Engineer: The target is the nucleoid-associated protein DDW98_15975 from Gammaproteobacteria: MNSMAGPFDKLFEQARRLGDDMQRAAHDLANLEVTGEAGAGLIQVKLNGRREVNEVRIDPQLLRDQALLEDLLAGAMNDALRKLEKALGQKVTGMAGGFKMPGGFPGA

The starting nanobody, numbered sequentially rather than by an antibody scheme, is: EVQLVESGGGLVQAGESLRLSCAASGSTSGIASMGWYRQPPGKQREGVAAILSNGLIAYAESVKGRFAISKANAKNTVYLQMNSLRPEDTAVYYCKVFQRGRDYWGQGTQVTVSS

A model of the two together, with the target as the first chain:
């Protein structure tokens, strides 16, 4: 145990460091991006670490078949969500020491 | 649920051909897409070719003119004819079926192209 200037100084320093680490993690999550796709890339969906959709790209050939477009879009969205959950879990695990983002790894 | 049986991988010399097949069985109604993805050593999985339920076909730019995808609809079987193989085509090749909102993946088959 290091020498202490007072009982609350160590707690405040730990709290400050945690706040700084959380700001860095939040920034990293905003910059995290995954791409889900379907139909060998005919539909692509990009999600960021805040679970926002950054981009949807649809090959024009799908515009002539609404039902197929809707099916593949759902597929691309689900693919992006699965990839994002994996990437978020890896970032949370890398942070080690007990901080976890809400909505971490799905249990099943 | 659909079950996938892949075959056709192996070791070949550059310039040779291989034909992959993937048969879908079980509950096969509502398949919207069948296709092939590959994962080269140390790289992310990438799309290679797909055939959609309406007959639309997509290819990765790197394989256009060398690979051909086809489907035997009565058998729910998709084929990938791989011609003029190059060492960079070396990868584990996966069959993928998209059905009613879900992806189903084969176990993968190794394709190795030596010079």
């Amino acid at each position: 145990m290091n020498s202490m200037a007072g009982p609350f100084d160590k707690l405040f320093e730990q709290a400050r460091r945690l706040g700084d680490d959380m700001q860095r993690a939040a920034h990293d999550l905003a910059n995290l991006e995954v791409t889900g796709e379907a139909g060998a890339g005919l539909i692509q969906v990009k999600l960021n670490g805040r679970r926002e959709v950054n981009e949807v790209r649809i090959d024009p050939q799908l515009l002539r078949d609404q039902a197929l477009l809707e099916d593949l879009l759902a597929g691309a969205m689900n693919d992006a969500l699965r990839k994002l959950e994996k990437a978020l879990g890896q970032k949370v695990t890398g942070m080690a020491g007990g901080f976890k983002m809400p909505g971490g790894f799905p249990g099943a | 649920e659909v079950q996938l049986v892949e075959s056709g991988g192996g070791l070949v010399q550059a310039g040779e051909s291989l034909r992959l097949s993937c048969a879908a069985s079980g509950s096969t109604s509502g398949i919207a897409s069948m296709g092939w993805y590959r994962q080269p050593p140390g790289k992310q999985r990438e799309g290679v070719a797909a055939i959609l339920s309406n007959g639309l076909i997509a290819y990765a730019e790197s394989v256009k003119g060398r690979f051909a995808i086809s489907k035997a609809n009565a058998k729910n079987t998709v084929y990938l004819q791989m011609n003029s193989l190059r060492p960079e085509d070396t990868a584990v090749y996966y069959c993928k079926v998209f059905q009613r909102g879900r992806d189903y993946w084969g176990q993968g088959t190794q394709v190795t192209v030596s010079s």

How does it sit on the target?

Analyst: It has no reliable placement. All structures and changes in binding here are predictions, not measurements.

Engineer: Does N54I, in the nanobody's CDR2, leave binding intact?

Analyst: No, it is predicted to impair binding. Neither design has a dependable pose, so contacts cannot say why.

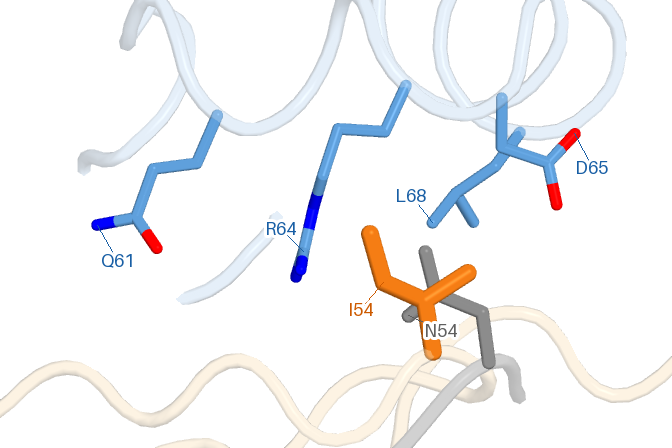
N54I, with the old side chain gray, the new one orange, and target Q61, R64, D65 and L68 blue. Each close-up shows one of several predicted models, with close polar atoms joined by dashes; the text counts only contacts that most of the models share.

Engineer: Does S53L/D103N, in CDR2 and CDR3, help or hurt?

Analyst: It hurts predicted binding. The placement stays uncertain, and the starting design remains the parent sequence.

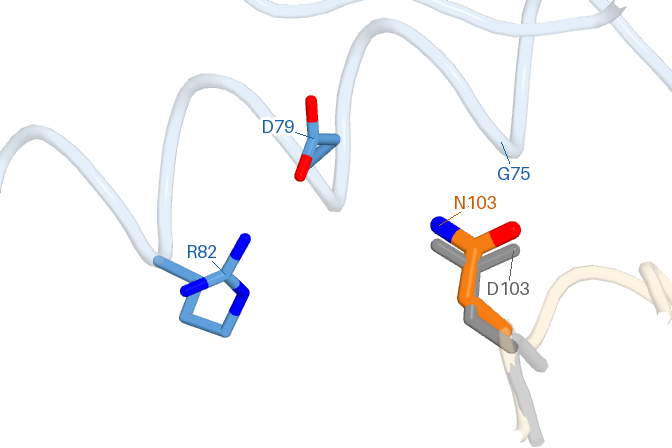
D103N with target G75, D79 and R82.

Engineer: Does the L56I/D103G mutant, in the same two loops, bind less well than the parent sequence?

Analyst: No, it is predicted to bind better, and it becomes the parent sequence. A defined pose emerges, with I56 against target Q61 and G103 grazing target R82. Removing an aspartate may suit a target helix carrying D71 and D79, but neither substitution can be credited alone.

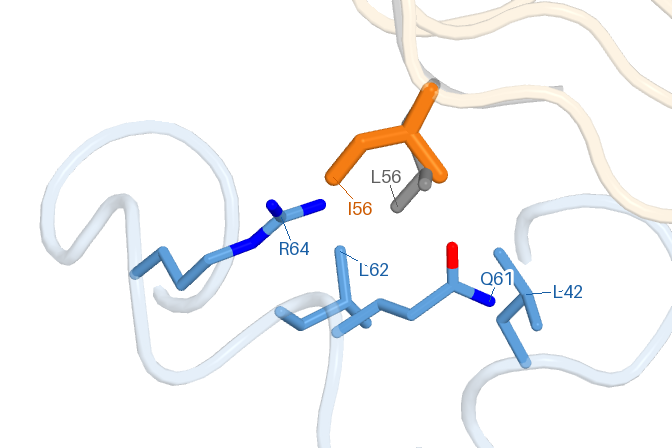
L56I with target L42, Q61, L62 and R64.

Engineer: A50 in CDR2 rests on target A40. Does A50F leave binding intact?

Analyst: No, predicted binding falls sharply, and the pose is no longer clear. Alanine probably fits close against this target loop, leaving no room for a ring.

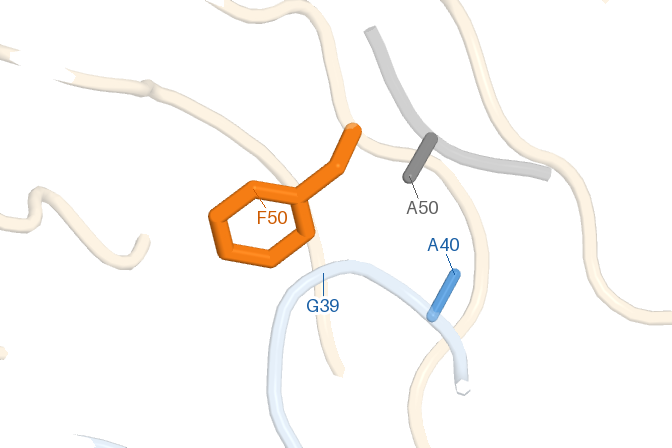
A50F with target G39 and A40.

Engineer: A32 in CDR1 contacts target D71 and L72, while K96 in CDR3 forms salt bridges with target E37 and D79. Does A32W/K96R help or hurt?

Analyst: It hurts in the prediction, leaving no settled pose. Arginine keeps the charge, so tryptophan's bulk is a plausible cause, though altered salt-bridge geometry could also matter.

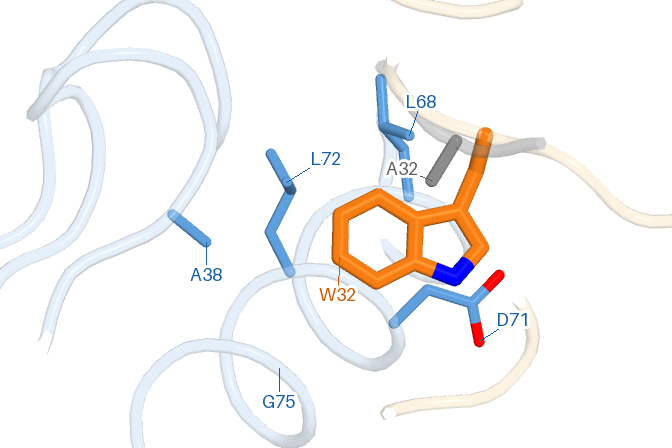
A32W with target A38, L68, D71, L72 and G75.

Engineer: S53 only brushes target L68. Does S53L alone weaken binding relative to the parent sequence?

Analyst: Yes, the mutant is expected to bind less well, and its placement is uncertain. A nearby target leucine is apparently not reason enough to add a hydrophobic side chain.

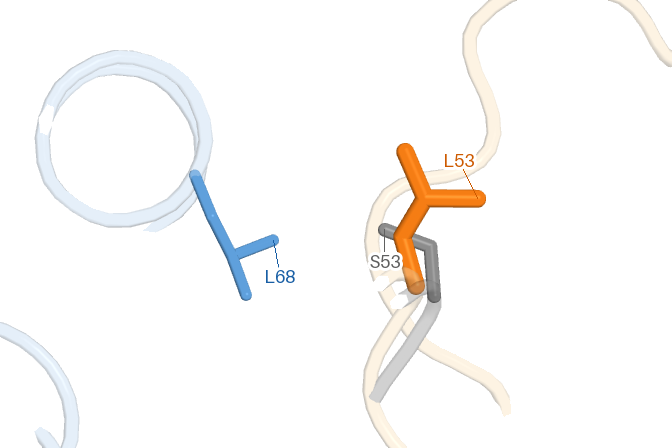
S53L with target L68.

Engineer: Beside A32, which lies on target D71 and L72, the nanobody's S33 lightly touches target G39 and L72. Does A32R/S33M leave binding intact?

Analyst: No, it severely impairs predicted binding, and no credible pose remains. Arginine could in principle pair with target D71, but two long side chains probably crowd this close approach.

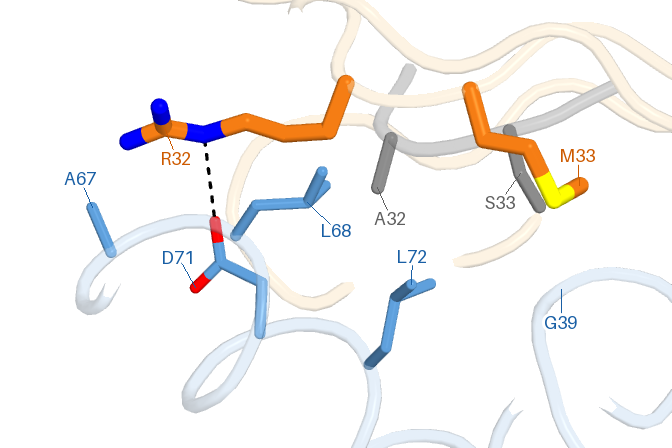
A32R/S33M with target G39, A67, L68, D71 and L72.

Engineer: A58 in CDR2 touches target L42, and G101 in CDR3 makes backbone hydrogen bonds to target D71 and N78. Does A58L/G101I help or hurt?

Analyst: It is predicted to hurt, with no trustworthy pose to inspect. Added bulk at either site could be responsible, and branched isoleucine may restrict a backbone shape that glycine allows.

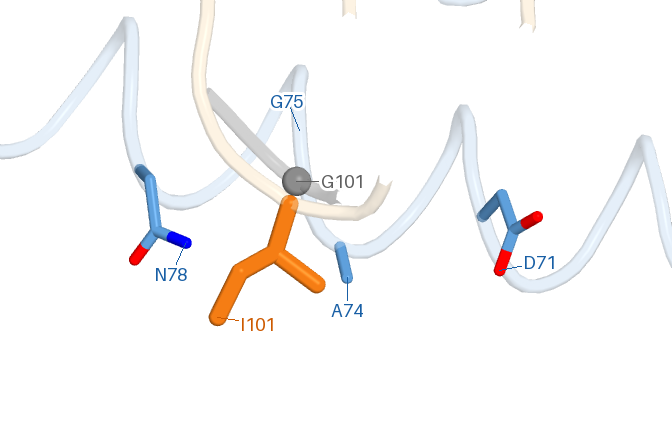
G101I with target D71, A74, G75 and N78.

Engineer: Back at the small CDR1 pair facing target L72, does the A32L/S33Y mutant bind less well than the parent sequence?

Analyst: Yes, modelled binding is weaker and the pose is unresolved. These replacements are uncharged, which suggests that size is a problem in this loop.

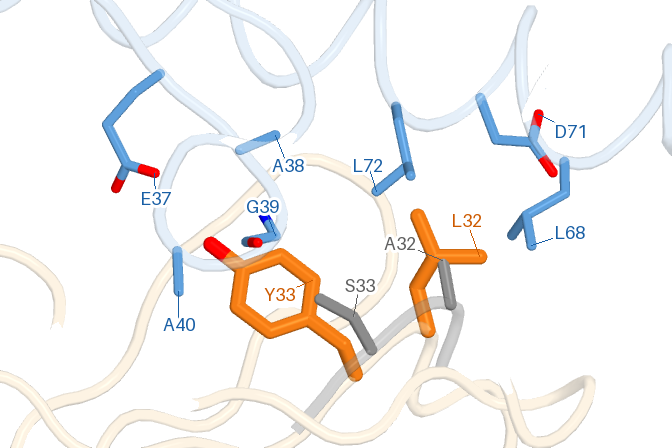
A32L/S33Y with target E37 to A40, L68, D71 and L72.

Engineer: N54 hydrogen-bonds to target D65 and lies against both it and target L68, while G101 makes its backbone bonds. Does N54W/G101S leave binding intact?

Analyst: No, computed binding is far worse, without a reliable pose. Losing asparagine's compact polar group would fit the earlier setback with N54I, though the serine may contribute.

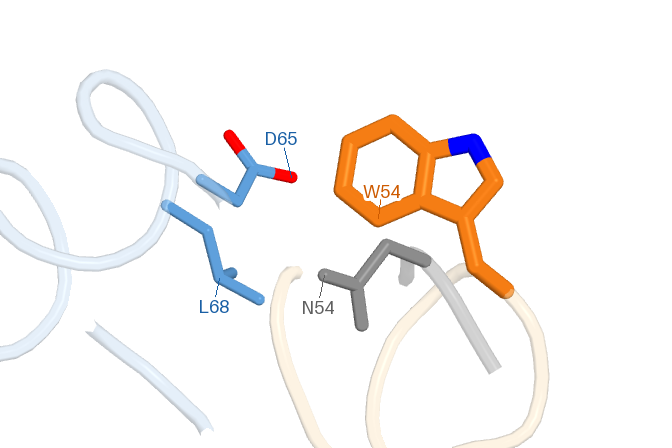
N54W with target D65 and L68.

Engineer: F98 in CDR3 sits against target A38, L72 and G75, and S53 skims target L68. Does S53V/F98W help or hurt?

Analyst: It hurts predicted binding. Yet V53 now packs against target L68, and W98 keeps the old partners while adding target E37 and D79. More contact need not be better: the larger ring may intrude on the acids that pair with the nanobody's K96, although its effect is not isolated.

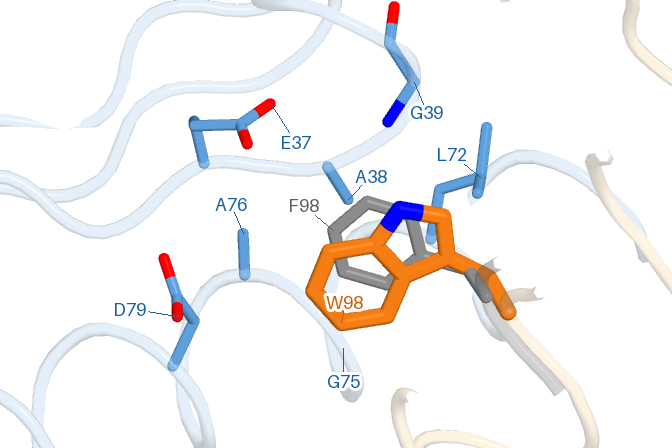
F98W with target E37, A38, G39, L72, G75, A76 and D79.

Engineer: F98T/G101Q replaces that same phenylalanine and the glycine bonded to target D71 and N78. Does this mutant bind less well?

Analyst: No, it is predicted to bind about as well, and the parent sequence stays. T98 touches only target L72. Q101 keeps the backbone bond to target N78, loses the one to D71 and leans on target A74. The nanobody's K96 also gains a hydrogen bond to the backbone of target E37, so gains may offset losses.

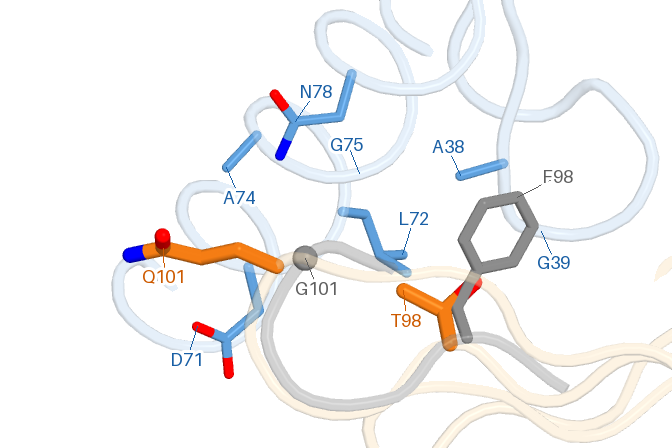
F98T/G101Q with target A38, G39, D71, L72, A74, G75 and N78.

Engineer: I56 rests against target Q61. Does I56D leave binding intact?

Analyst: Yes, predicted binding is essentially untouched, though the substitution is not carried forward. D56 makes only glancing contact with target Q61 and R64, so hydrophobic packing here seems dispensable.

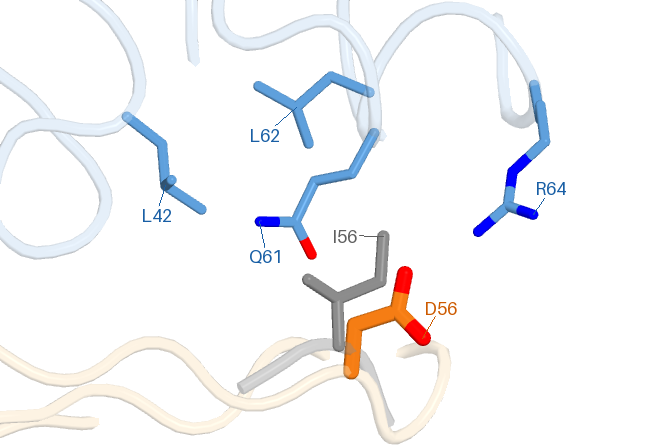
I56D with target L42, Q61, L62 and R64.

Engineer: With I56 still on target Q61, R102 in CDR3 sits near the like charge of target R82. Does I56T/R102E help or hurt?

Analyst: It hurts in the model, and the placement becomes doubtful. Reversing the charge might seem favorable, and position 56 tolerates aspartate, so the contacts do not explain this result.

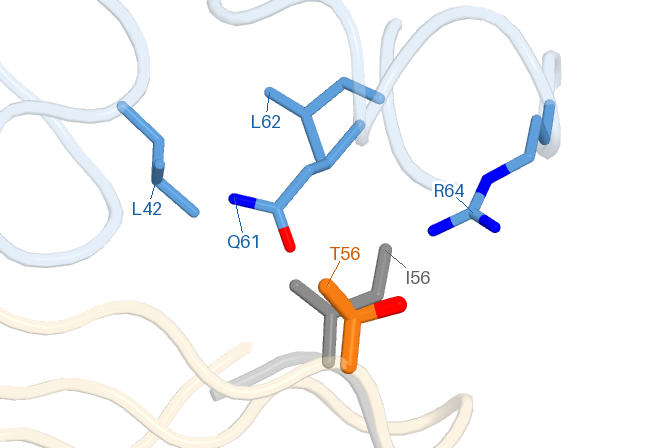
I56T with target L42, Q61, L62 and R64.

Engineer: S33 just reaches target G39 and L72. Does the S33I mutant bind less well than the parent sequence?

Analyst: Yes, far less well by prediction, with no clear pose. This single substitution shows that position 33 matters despite its light contact. As with methionine and tyrosine, the likely trouble is too little space.

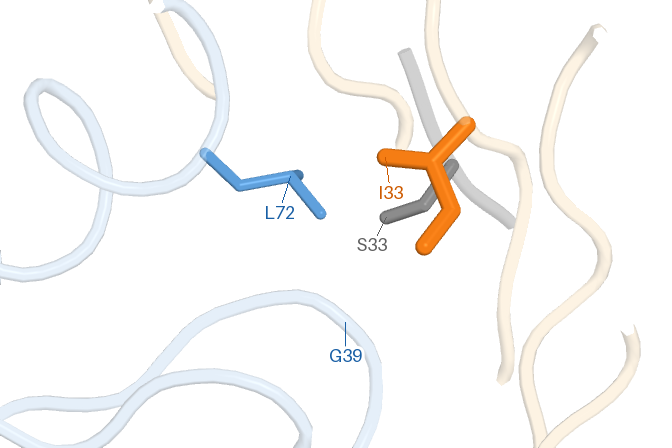
S33I with target G39 and L72.

Engineer: A58 lies against target L42. Does A58N leave binding intact?

Analyst: Yes, and it greatly improves predicted binding, so it joins L56I/D103G in the parent sequence. N58 keeps the contact with target L42 and adds hydrogen bonds to the backbone of target G39 and A40. That loop's tiny residues probably leave its backbone accessible to an amide, which can bond where alanine and leucine side chains cannot.

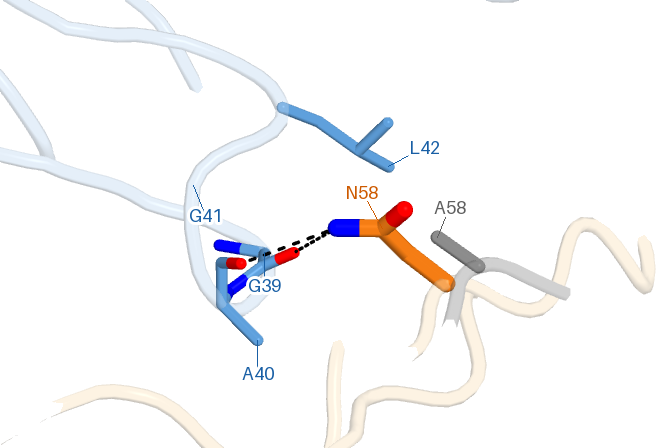
A58N with target G39, A40, G41 and L42.

Engineer: N58 now holds that loop, and F98 still meets target A38, L72 and G75. Does N58I/F98W help or hurt?

Analyst: It is expected to hurt. I58 still touches target L42 but loses both hydrogen bonds. The nanobody's framework Y37 loses its bond to the backbone of target A40, and its A50 comes off target G39 and A40. W98 adds target D79 and N54 gains packing against target D65, but these apparently cannot make up for a looser hold on the loop.

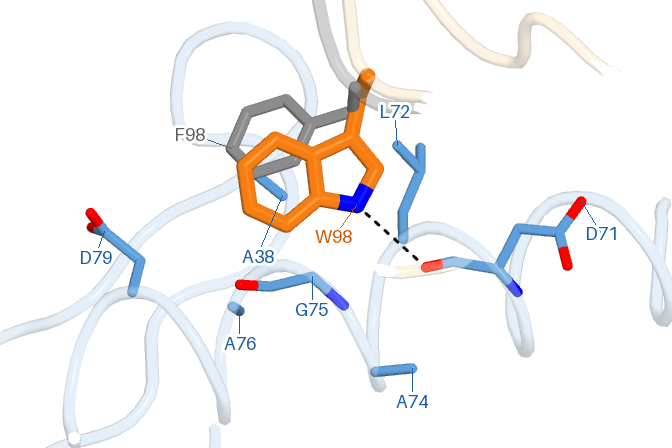
F98W with target A38, D71, L72, A74, G75, A76 and D79.

Engineer: A50 sits against target G39 and A40, and S53 grazes target L68. Does the A50L/S53G mutant bind less well than the parent sequence?

Analyst: Yes, predicted binding is much weaker, and no dependable pose survives. Crowding at position 50 would agree with A50F, though glycine could also loosen CDR2.

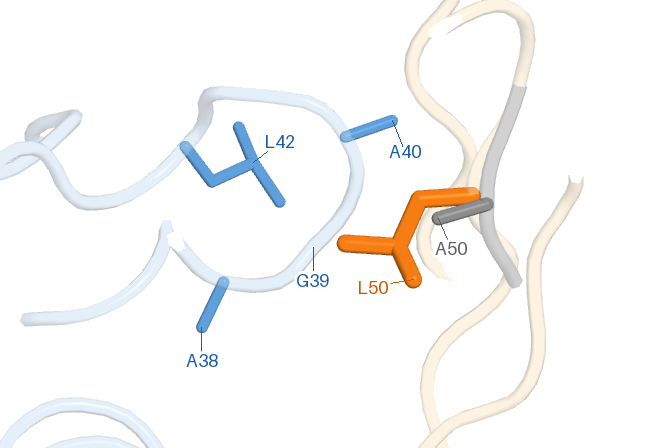
A50L laid onto the earlier design's pose, with target A38, G39, A40 and L42.

Engineer: F98 contacts target A38, L72 and G75, while R102 now has no consistent partner. Does F98L/R102W leave binding intact?

Analyst: Yes, and it improves predicted binding, so both substitutions are kept. L98 retains target L72 and G75, and W102 lies against target N78. Elsewhere, the nanobody's A32 loses target L72, its K96 loses the salt bridge to target D79, and its G101 loses the bond to target D71. A broad ring on the helix and a smaller side chain at 98 may outweigh those losses, but their shares cannot be separated.

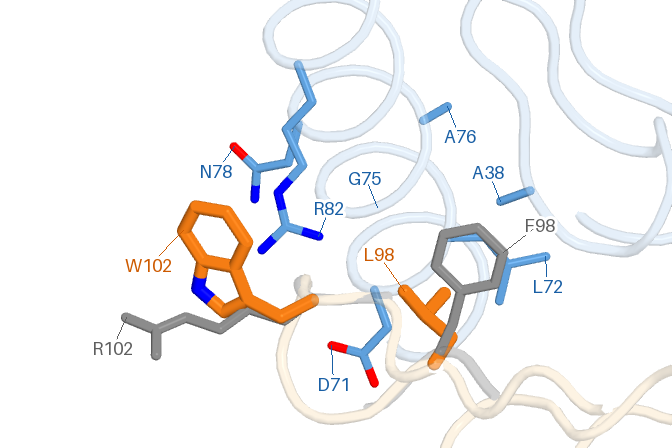
F98L/R102W with target A38, D71, L72, G75, A76, N78 and R82.

Engineer: Which design comes out best overall?

Analyst: The one carrying L56I/A58N/F98L/R102W/D103G: EVQLVESGGGLVQAGESLRLSCAASGSTSGIASMGWYRQPPGKQREGVAAILSNGIINYAESVKGRFAISKANAKNTVYLQMNSLRPEDTAVYYCKVLQRGWGYWGQGTQVTVSS

It is predicted to bind far better than the start, with moderate confidence in the modelled interface.

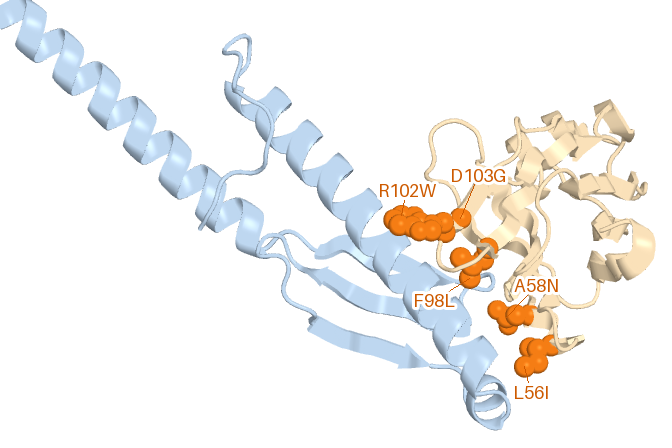
The whole final complex, with the target pale blue, the nanobody pale orange and the side chains that differ from the start as orange spheres.

Engineer: What does this target want from a binder?

Analyst: The predictions favor a close, hydrogen-bonded fit around target residues 37 to 42. The nanobody supplies an amide at N58 and a hydroxyl at Y37 for the loop's backbone, a small A50 against it, and a positive K96 for target E37.

Along the target's helices, they favor hydrophobic L52 and L98 around target L72, polar N54 beside target D65, and W102 with the backbone of G101 at target N78. Position 56 accepts isoleucine or aspartate.

They argue against enlarging the nanobody's A50 or S33, placing leucine at 53, or making 54 hydrophobic. From paired substitutions only, they also disfavor bulk at 32, larger hydrophobic residues at 58 and tryptophan at 98. Overall, they favor small side chains where the target comes close and polar ones where its backbone is within reach.